The target is a GrpB family protein from Mammaliicoccus, and the stretch used here may be only one domain of it. The binder is a nanobody of 114 residues. Every structure and every outcome described below is computed; none has been measured in the laboratory. Residues are numbered sequentially along each chain as shown.

Target: MEVRLSDFDKDWRNMYLEECKIIKSILEDEVISFEHFGSTSIEGMKAKPVIDMMVIVKNIEKIDLFNDEFLSKGYDLAGEWGIKGRRLIRKGGINRTHHIHIYEQSNPER

Starting design: DVQLQESGGGLVQAGGSLRLSCAASGSVDDLTFMGWWRQAPGKEREFVARISKRGNTFLADSVKGRFTISIDSAENTLALQMNRLKPEDTAVYYCFAMNDNVYWGQGTQVTVSS

The starting design sits on a target surface that mixes greasy and acidic patches. Leu65 and Phe66, on a target helix, form the greasy part, with Lys62 beside them. Acidic residues lie around it: Glu28 and Asp29 in a loop, Asp68 and Glu69 in a helix. In the binder's CDR1, Phe33 rests against target Glu28 and Phe66. In CDR2, Arg50 pairs with Glu69, hydrogen-bonds to the backbone of Leu65 and touches Phe66, while Arg54 pairs with Glu28 and Asp29 but also lies near the like-charged Lys24. Ser52 and Asn56 each hydrogen-bond to Glu28, and Phe58 lies against Asp68, Glu69 and Ser72. In CDR3, Met98 and Val102 cover Lys62 and Leu65, Met98 also reaches Phe66, and the backbone of Asn99 hydrogen-bonds to Lys62. Two framework residues, Trp37 and Phe47, touch Leu65 and Asp68. This design is the first current lead.

Trial 1: F33H and F58V

F33H in CDR1 and F58V in CDR2 together bring a large predicted loss, so the current lead stays. Phe33 had been lying against target Glu28 and Phe66, and Phe58 against Asp68, Glu69 and Ser72. With both replaced, the model no longer settles on a reliable placement, so no new contacts can be read. A likely reason is that histidine and valine offer less greasy surface than the two phenylalanines, though the pair does not show which change matters more.

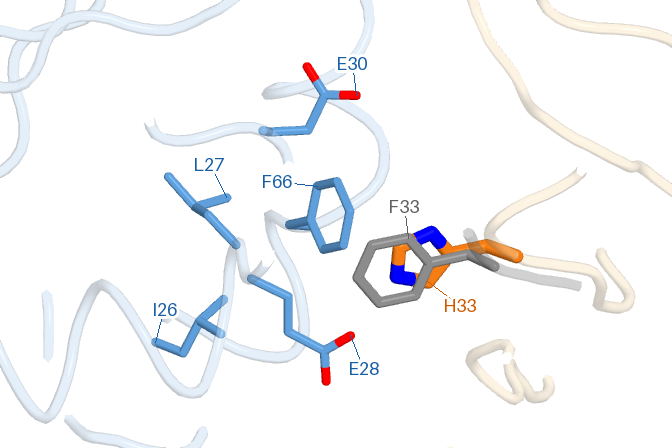
Close-up of F33H near target residues Ile26, Leu27, Glu28, Glu30 and Phe66, with the old side chain in gray, the new one in orange and the target's residues in blue. Here and below, any dashes link polar atoms that lie close in one sampled model; some don't hold up in repeat predictions, and the text doesn't count them.

Trial 2: F33Y and S52R

The mutations are F33Y in CDR1 and S52R in CDR2, and the variant is much less likely to bind, by the model. The current lead is kept. Ser52 had been donating or accepting a hydrogen bond with target Glu28, close to where Phe33 also touches that residue. Arginine could in principle pair with the acid, but the model gives no dependable pose in which it does. Its much larger size may be hard to fit where a small serine sat.

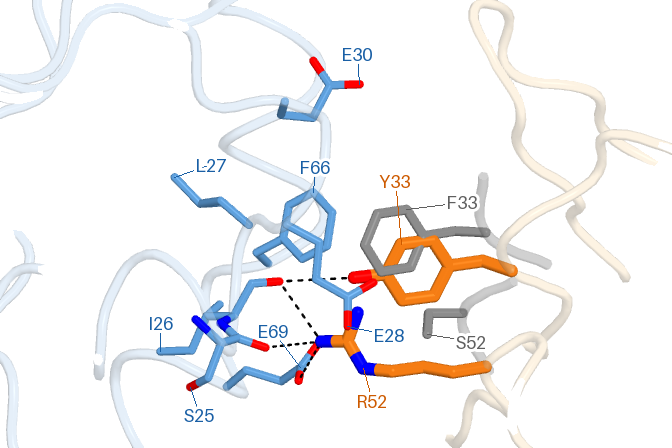
Close-up of F33Y and S52R near target residues Ser25, Ile26, Leu27, Glu28, Glu30, Phe66 and Glu69.

Trial 3: F33Y and N56S

F33Y now comes with N56S in CDR2, and predicted affinity falls sharply; the current lead is unchanged. Tyr33 stays against target Phe66 and its side chain gains a hydrogen bond to the backbone of Ile26, but it gives up the contact with Glu28. Ser56 keeps the hydrogen bond to Glu28 that Asn56 had made. Elsewhere, the binder's Arg54 loses its salt bridge with Glu28. That lost charge pairing may account for part of the drop, but the contacts alone do not explain its size.

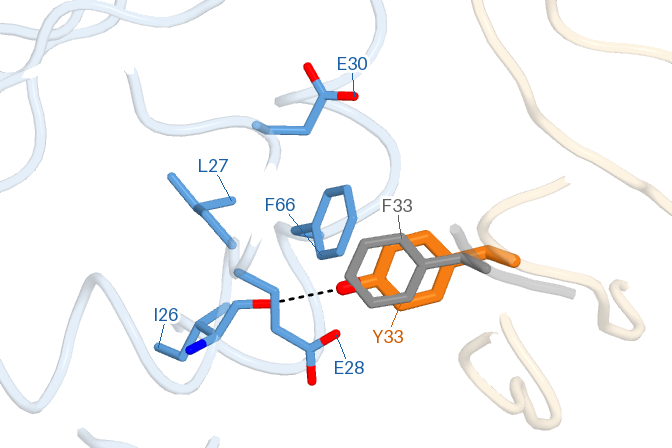
Close-up of F33Y near target residues Ile26, Leu27, Glu28, Glu30 and Phe66.

Trial 4: F58R and N99E

With F58R in CDR2 and N99E in CDR3, predicted binding is greatly reduced, and the current lead carries on. Phe58 had spread over target Asp68, Glu69 and Ser72; Arg58 touches only Glu69. At position 99 the binder's backbone still hydrogen-bonds to Lys62. Trp104 gains a contact with Leu65, while Arg54 no longer lies against Glu28. An arginine beside two acids looks sensible on charge, yet here that attraction probably does not make up for the broad contact that the phenylalanine provided.

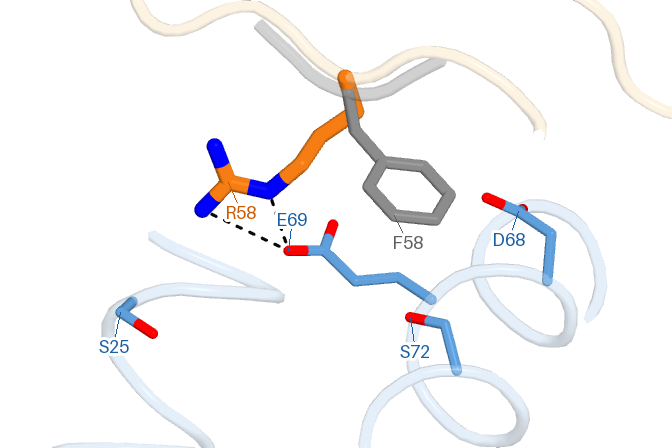
Close-up of F58R near target residues Ser25, Asp68, Glu69 and Ser72.

Trial 5: S52I and N99D

S52I in CDR2 and N99D in CDR3 are together expected to hurt binding badly, so neither is carried forward. Before the change, Ser52 hydrogen-bonds to target Glu28, and the backbone of Asn99 does the same with Lys62. Afterwards the model offers no trustworthy pose. Isoleucine cannot form a side-chain hydrogen bond, which may leave Glu28 less well satisfied; the part played by N99D cannot be separated.

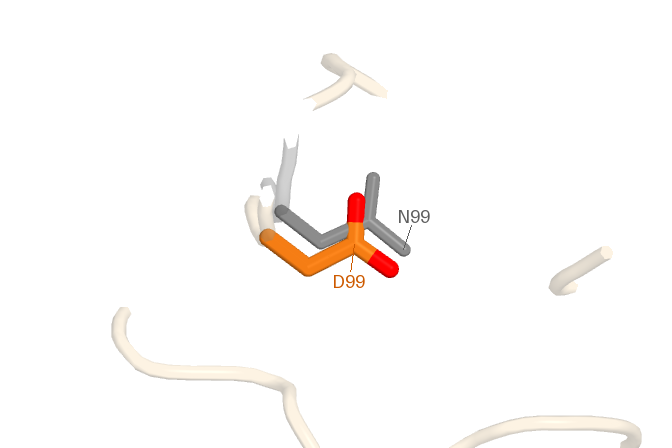
Close-up of N99D, with no target residue close enough to be drawn.

Trial 6: N56K and F58N

This trial changes two neighbors in CDR2, N56K and F58N, and the result is a large predicted loss. The current lead remains in place. Lys56 exchanges the hydrogen bond to target Glu28 for a salt bridge with Glu69 and a side-chain hydrogen bond to the backbone of Ser25. Arg50 also picks up a salt bridge with Asp68. Asn58, however, touches only Glu69, where Phe58 had covered Asp68 and Ser72 as well. The added charge pairs apparently do not compensate, perhaps because the small polar asparagine covers so much less of the surface.

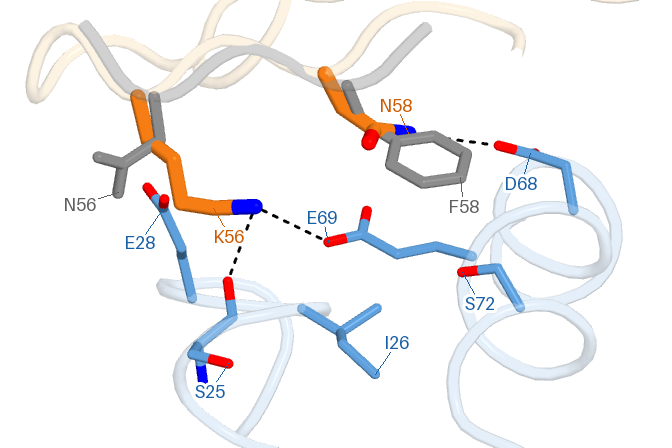
Close-up of F58N and N56K near target residues Ser25, Ile26, Glu28, Asp68, Glu69 and Ser72.

Trial 7: F33Y and R54Y

F33Y in CDR1 and R54Y in CDR2 leave predicted binding essentially unchanged, and the current lead stays as it is. Tyr33 keeps its place against target Phe66 and hydrogen-bonds to the backbone of Ile26 and Leu27, but loses touch with Glu28. Tyr54 gives up the salt bridges of Arg54 with Glu28 and Asp29, keeping contact with both and hydrogen-bonding to Asp29. It also removes a positive charge from near Lys24. These exchanges may roughly cancel, although the pair cannot show whether one mutation helps while the other hurts.

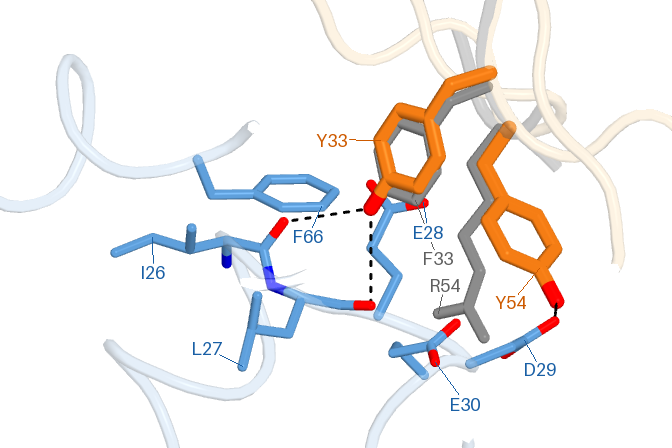
Close-up of F33Y and R54Y near target residues Ile26, Leu27, Glu28, Asp29, Glu30 and Phe66.

Trial 8: F33Y and V102I

Here F33Y is joined by V102I in CDR3, and the variant is less likely to bind, by the model; the current lead is retained. Tyr33 makes the same contacts as in the previous trial: target Phe66, plus the backbone of Ile26 and Leu27, without Glu28. Ile102 still lies against Lys62 and Leu65, just as Val102 does. The listed contacts therefore give little reason for the loss. Isoleucine's slightly greater bulk might strain a close fit, but that is only a possibility.

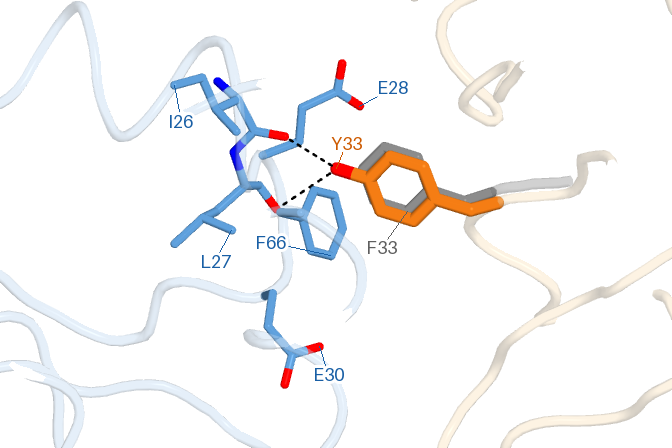
Close-up of F33Y near target residues Ile26, Leu27, Glu28, Glu30 and Phe66.

Trial 9: F33L and D100E

Predicted affinity falls a long way with F33L in CDR1 and D100E in CDR3, and the current lead is not replaced. Leu33 still meets target Phe66 but no longer Glu28, and Arg54 also loses its contact with Glu28, along with its closeness to Lys24. At position 100, aspartate and glutamate alike make only marginal contact with Asn59 and Lys62. Leucine is greasy but lacks an aromatic ring, so a flat ring may be part of what position 33 needs.

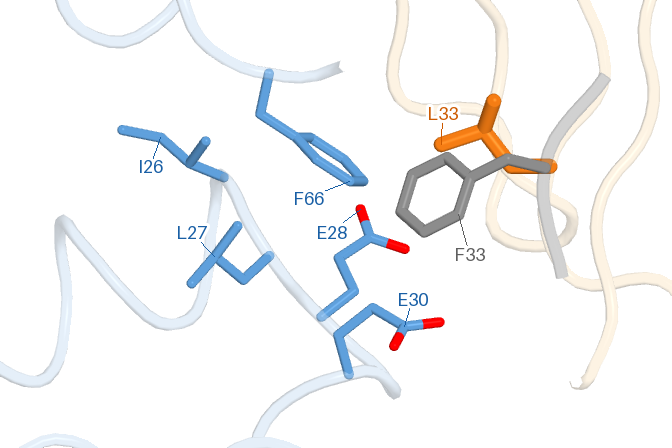
Close-up of F33L near target residues Ile26, Leu27, Glu28, Glu30 and Phe66.

Trial 10: N99L and N101K

N99L and N101K, both in CDR3, give a clear predicted gain, and the design carrying them becomes the current lead. The backbone at position 99 keeps its hydrogen bond to target Lys62. Asn101 had no steady contact with the target, and Lys101 only grazes Asn59 and Lys62. The visible changes are mostly elsewhere: Thr32 now touches Glu30, while Phe96 and Trp104 both reach Leu65. The benefit may thus come from a better overall seating of the binder rather than from the new side chains themselves, and the two mutations cannot be ranked against each other.

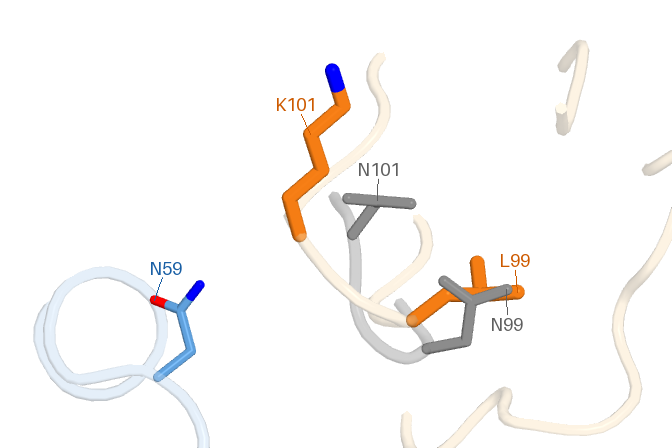
Close-up of N99L and N101K near target residue Asn59.

Trial 11: F33E and D100Q

Set against the new current lead, F33E in CDR1 and D100Q in CDR3 are predicted to cause a severe loss, and the lead stands. In this lead Phe33 touches target Leu27, Glu28, Glu30 and Phe66, and the backbone of Asp100 hydrogen-bonds to Asn59. The model finds no reliable pose for the variant. A plausible cause is charge: Glu33 would place a negative side chain beside Glu28 and Glu30.

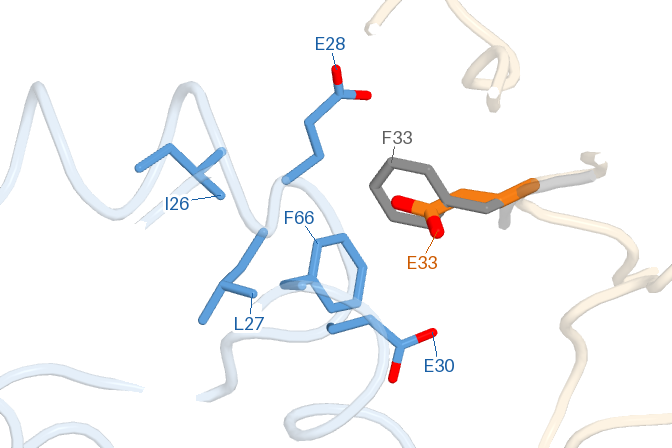
Close-up of F33E, laid onto the earlier design's pose, near target residues Ile26, Leu27, Glu28, Glu30 and Phe66.

Trial 12: F33H and R54F

The combination of F33H in CDR1 and R54F in CDR2 is expected to hurt, by a plain margin, and is not carried forward. His33 keeps only target Phe66 out of the four residues that Phe33 touches. Phe54 still lies against Glu28 and Asp29, but the salt bridges of Arg54 to both are gone, and Thr32 loses its contact with Glu30. Phenylalanine can offer these acids neither charge nor a side-chain hydrogen bond, which may contribute to the loss alongside the thinner contact at position 33.

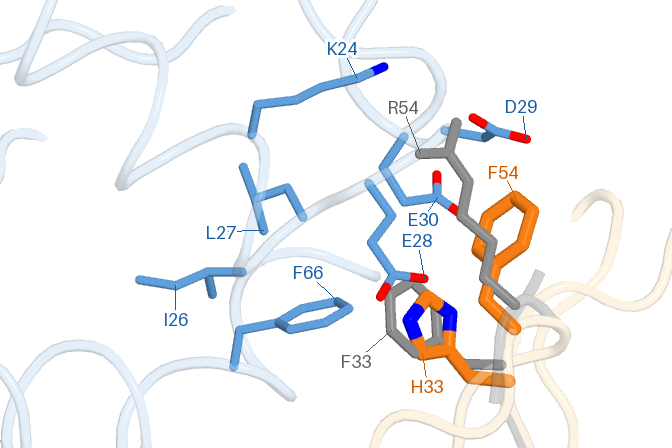
Close-up of F33H and R54F near target residues Lys24, Ile26, Leu27, Glu28, Asp29, Glu30 and Phe66.

Trial 13: R50Y and N56S

R50Y and N56S, both in CDR2, bring a large predicted loss; the current lead holds. Arg50 does several jobs at once: a salt bridge with target Glu69, a side-chain hydrogen bond to the backbone of Leu65, and contact with Phe66. Asn56 hydrogen-bonds to Glu28. No dependable pose emerges for the variant. Tyrosine has no positive charge to pair with Glu69, a likely weakness, though N56S may add to the damage.

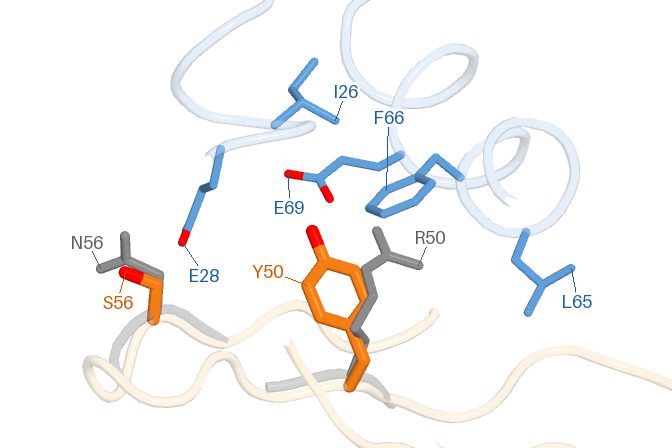
Close-up of R50Y and N56S, laid onto the earlier design's pose, near target residues Ile26, Glu28, Leu65, Phe66 and Glu69.

Trial 14: S52H and F58I

With S52H and F58I in CDR2, the design is far less likely to bind, by the model, and the current lead continues. Ser52 had held target Glu28 by a hydrogen bond, and Phe58 had covered Asp68, Glu69 and Ser72. The variant has no pose firm enough to read. Isoleucine is greasy but not aromatic and may cover this surface less fully, while histidine is much bulkier than serine.

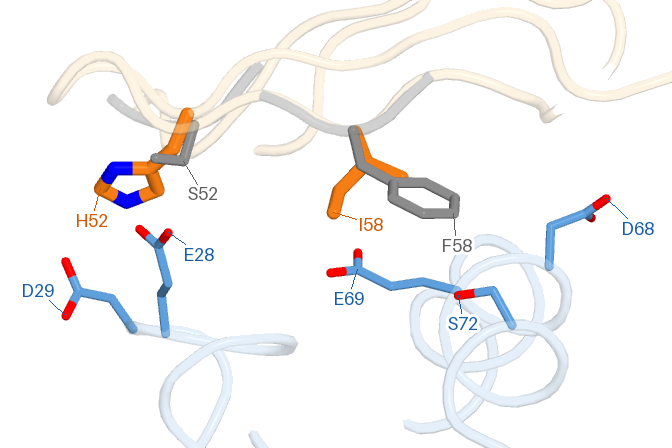
Close-up of F58I and S52H, laid onto the earlier design's pose, near target residues Glu28, Asp29, Asp68, Glu69 and Ser72.

Trial 15: N56Y and V102E

N56Y in CDR2 and V102E in CDR3 together reduce predicted binding greatly, leaving the current lead in place. Asn56 had hydrogen-bonded to target Glu28, and Val102 had lain against Lys62 and Leu65. The model cannot place the variant with confidence. Glu102 might attract Lys62, but its charge is a poor match for greasy Leu65, a reasonable though unproven explanation.

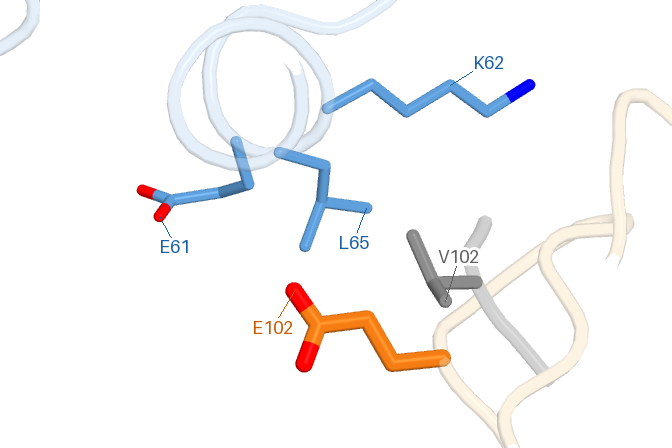
Close-up of V102E near target residues Glu61, Lys62 and Leu65.

Trial 16: F96Y and V102P

Two CDR3 mutations, F96Y and V102P, are predicted to weaken binding severely, and the current lead is kept. Phe96 had touched target Leu65, and Val102 both Leu65 and Lys62. Again no trustworthy pose is available. Proline restricts the backbone and could disturb the loop's shape, but this pair alone cannot assign the loss to either position.

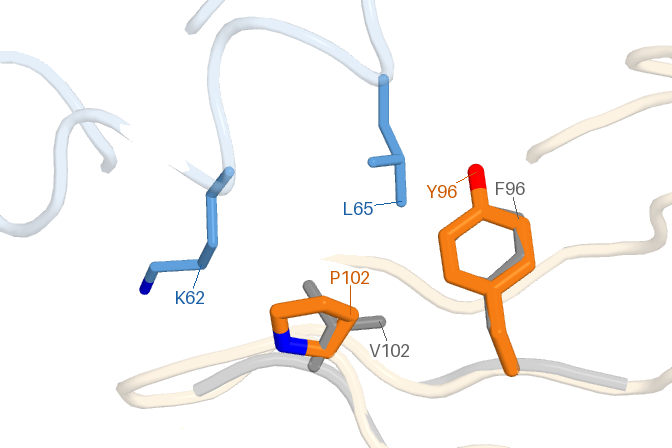
Close-up of V102P and F96Y, laid onto the earlier design's pose, near target residues Lys62 and Leu65.

Trial 17: R54Y and F96Y

R54Y in CDR2 and F96Y in CDR3 yield a clear predicted gain, and the design with both becomes the current lead. Tyr54 gives up the salt bridges of Arg54 with target Glu28 and Asp29, but stays against Asp29 and hydrogen-bonds to it. Tyr96 remains against Leu65, as Phe96 was. The contacts do not account for the improvement, since charge pairs are lost and little is visibly added. Tyrosine can combine an aromatic surface with a polar group, which may suit both places, but the credit cannot be divided.

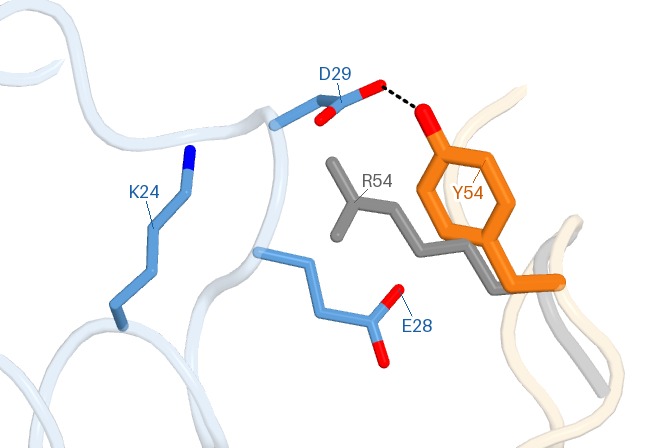
Close-up of R54Y near target residues Lys24, Glu28 and Asp29.

Trial 18: F58Y and Y96M

F58Y in CDR2 and Y96M in CDR3 bring a large predicted loss, so the current lead is unchanged. Tyr58 still touches target Asp68 and Glu69, and its side chain adds hydrogen bonds to Ser72 and to the backbone of Asp68. Met96, by contrast, has only a faint contact with Leu65. In CDR1, Thr32 loses both its hydrogen bond and its contact with Glu30, and Phe33 loses Leu27. The new hydrogen bonds evidently do not offset these changes; the weaker hold on Leu65 may be one reason.

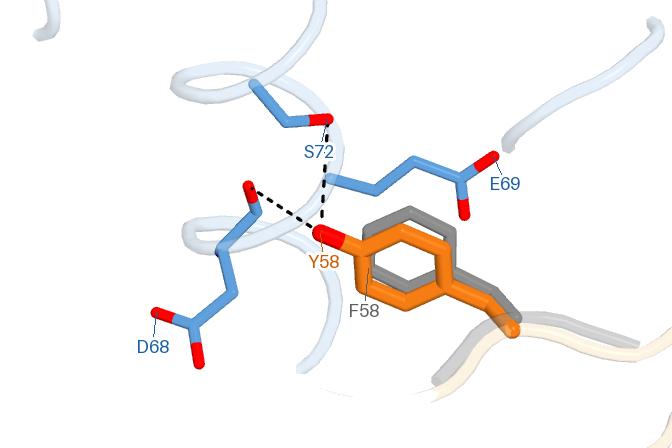
Close-up of F58Y near target residues Asp68, Glu69 and Ser72.

The final design

The best design is the lead from trial 17, which carries N99L, N101K, R54Y and F96Y, and is predicted to bind better than the starting design.

Final design: DVQLQESGGGLVQAGGSLRLSCAASGSVDDLTFMGWWRQAPGKEREFVARISKYGNTFLADSVKGRFTISIDSAENTLALQMNRLKPEDTAVYYCYAMLDKVYWGQGTQVTVSS

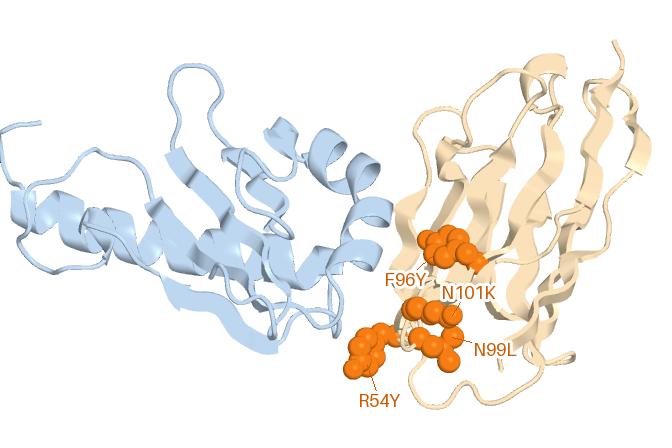
The whole final complex, with the target in pale blue, the binder in pale orange and the side chains that differ from the start as orange spheres.

What this target wants from a binder

The predictions favor a binder that covers the greasy patch of Leu65 and Phe66 while meeting the acids around it with well-placed polar groups. All of the mutations came in pairs, so each lesson by position is provisional.

At binder position 33, phenylalanine is the safest choice: histidine, leucine and glutamate appear only in losing variants, and tyrosine never in a winning one. Position 58 also favors phenylalanine, since smaller, greasy, charged and even tyrosine replacements all accompany large losses. Arg50 pairs with Glu69 and is best kept, though only one replacement was tried. Ser52 and Asn56 are best left as small polar residues facing Glu28; bulkier or greasy side chains go with large losses, and so does serine at 56, even where its hydrogen bond survives.

Position 54 tolerates tyrosine, which keeps hold of Asp29 without needing a positive charge. In CDR3, an aromatic residue at 96 and valine at 102 suit Leu65, while acid or proline at 102 is best avoided. At position 99, leucine is part of a gain, whereas both acids accompany losses. Trp37, Phe47 and Met98 also touch the target, but were never varied, so their importance is only inferred.

The broader caution is that a new salt bridge or hydrogen bond is not enough if it costs coverage of the surface.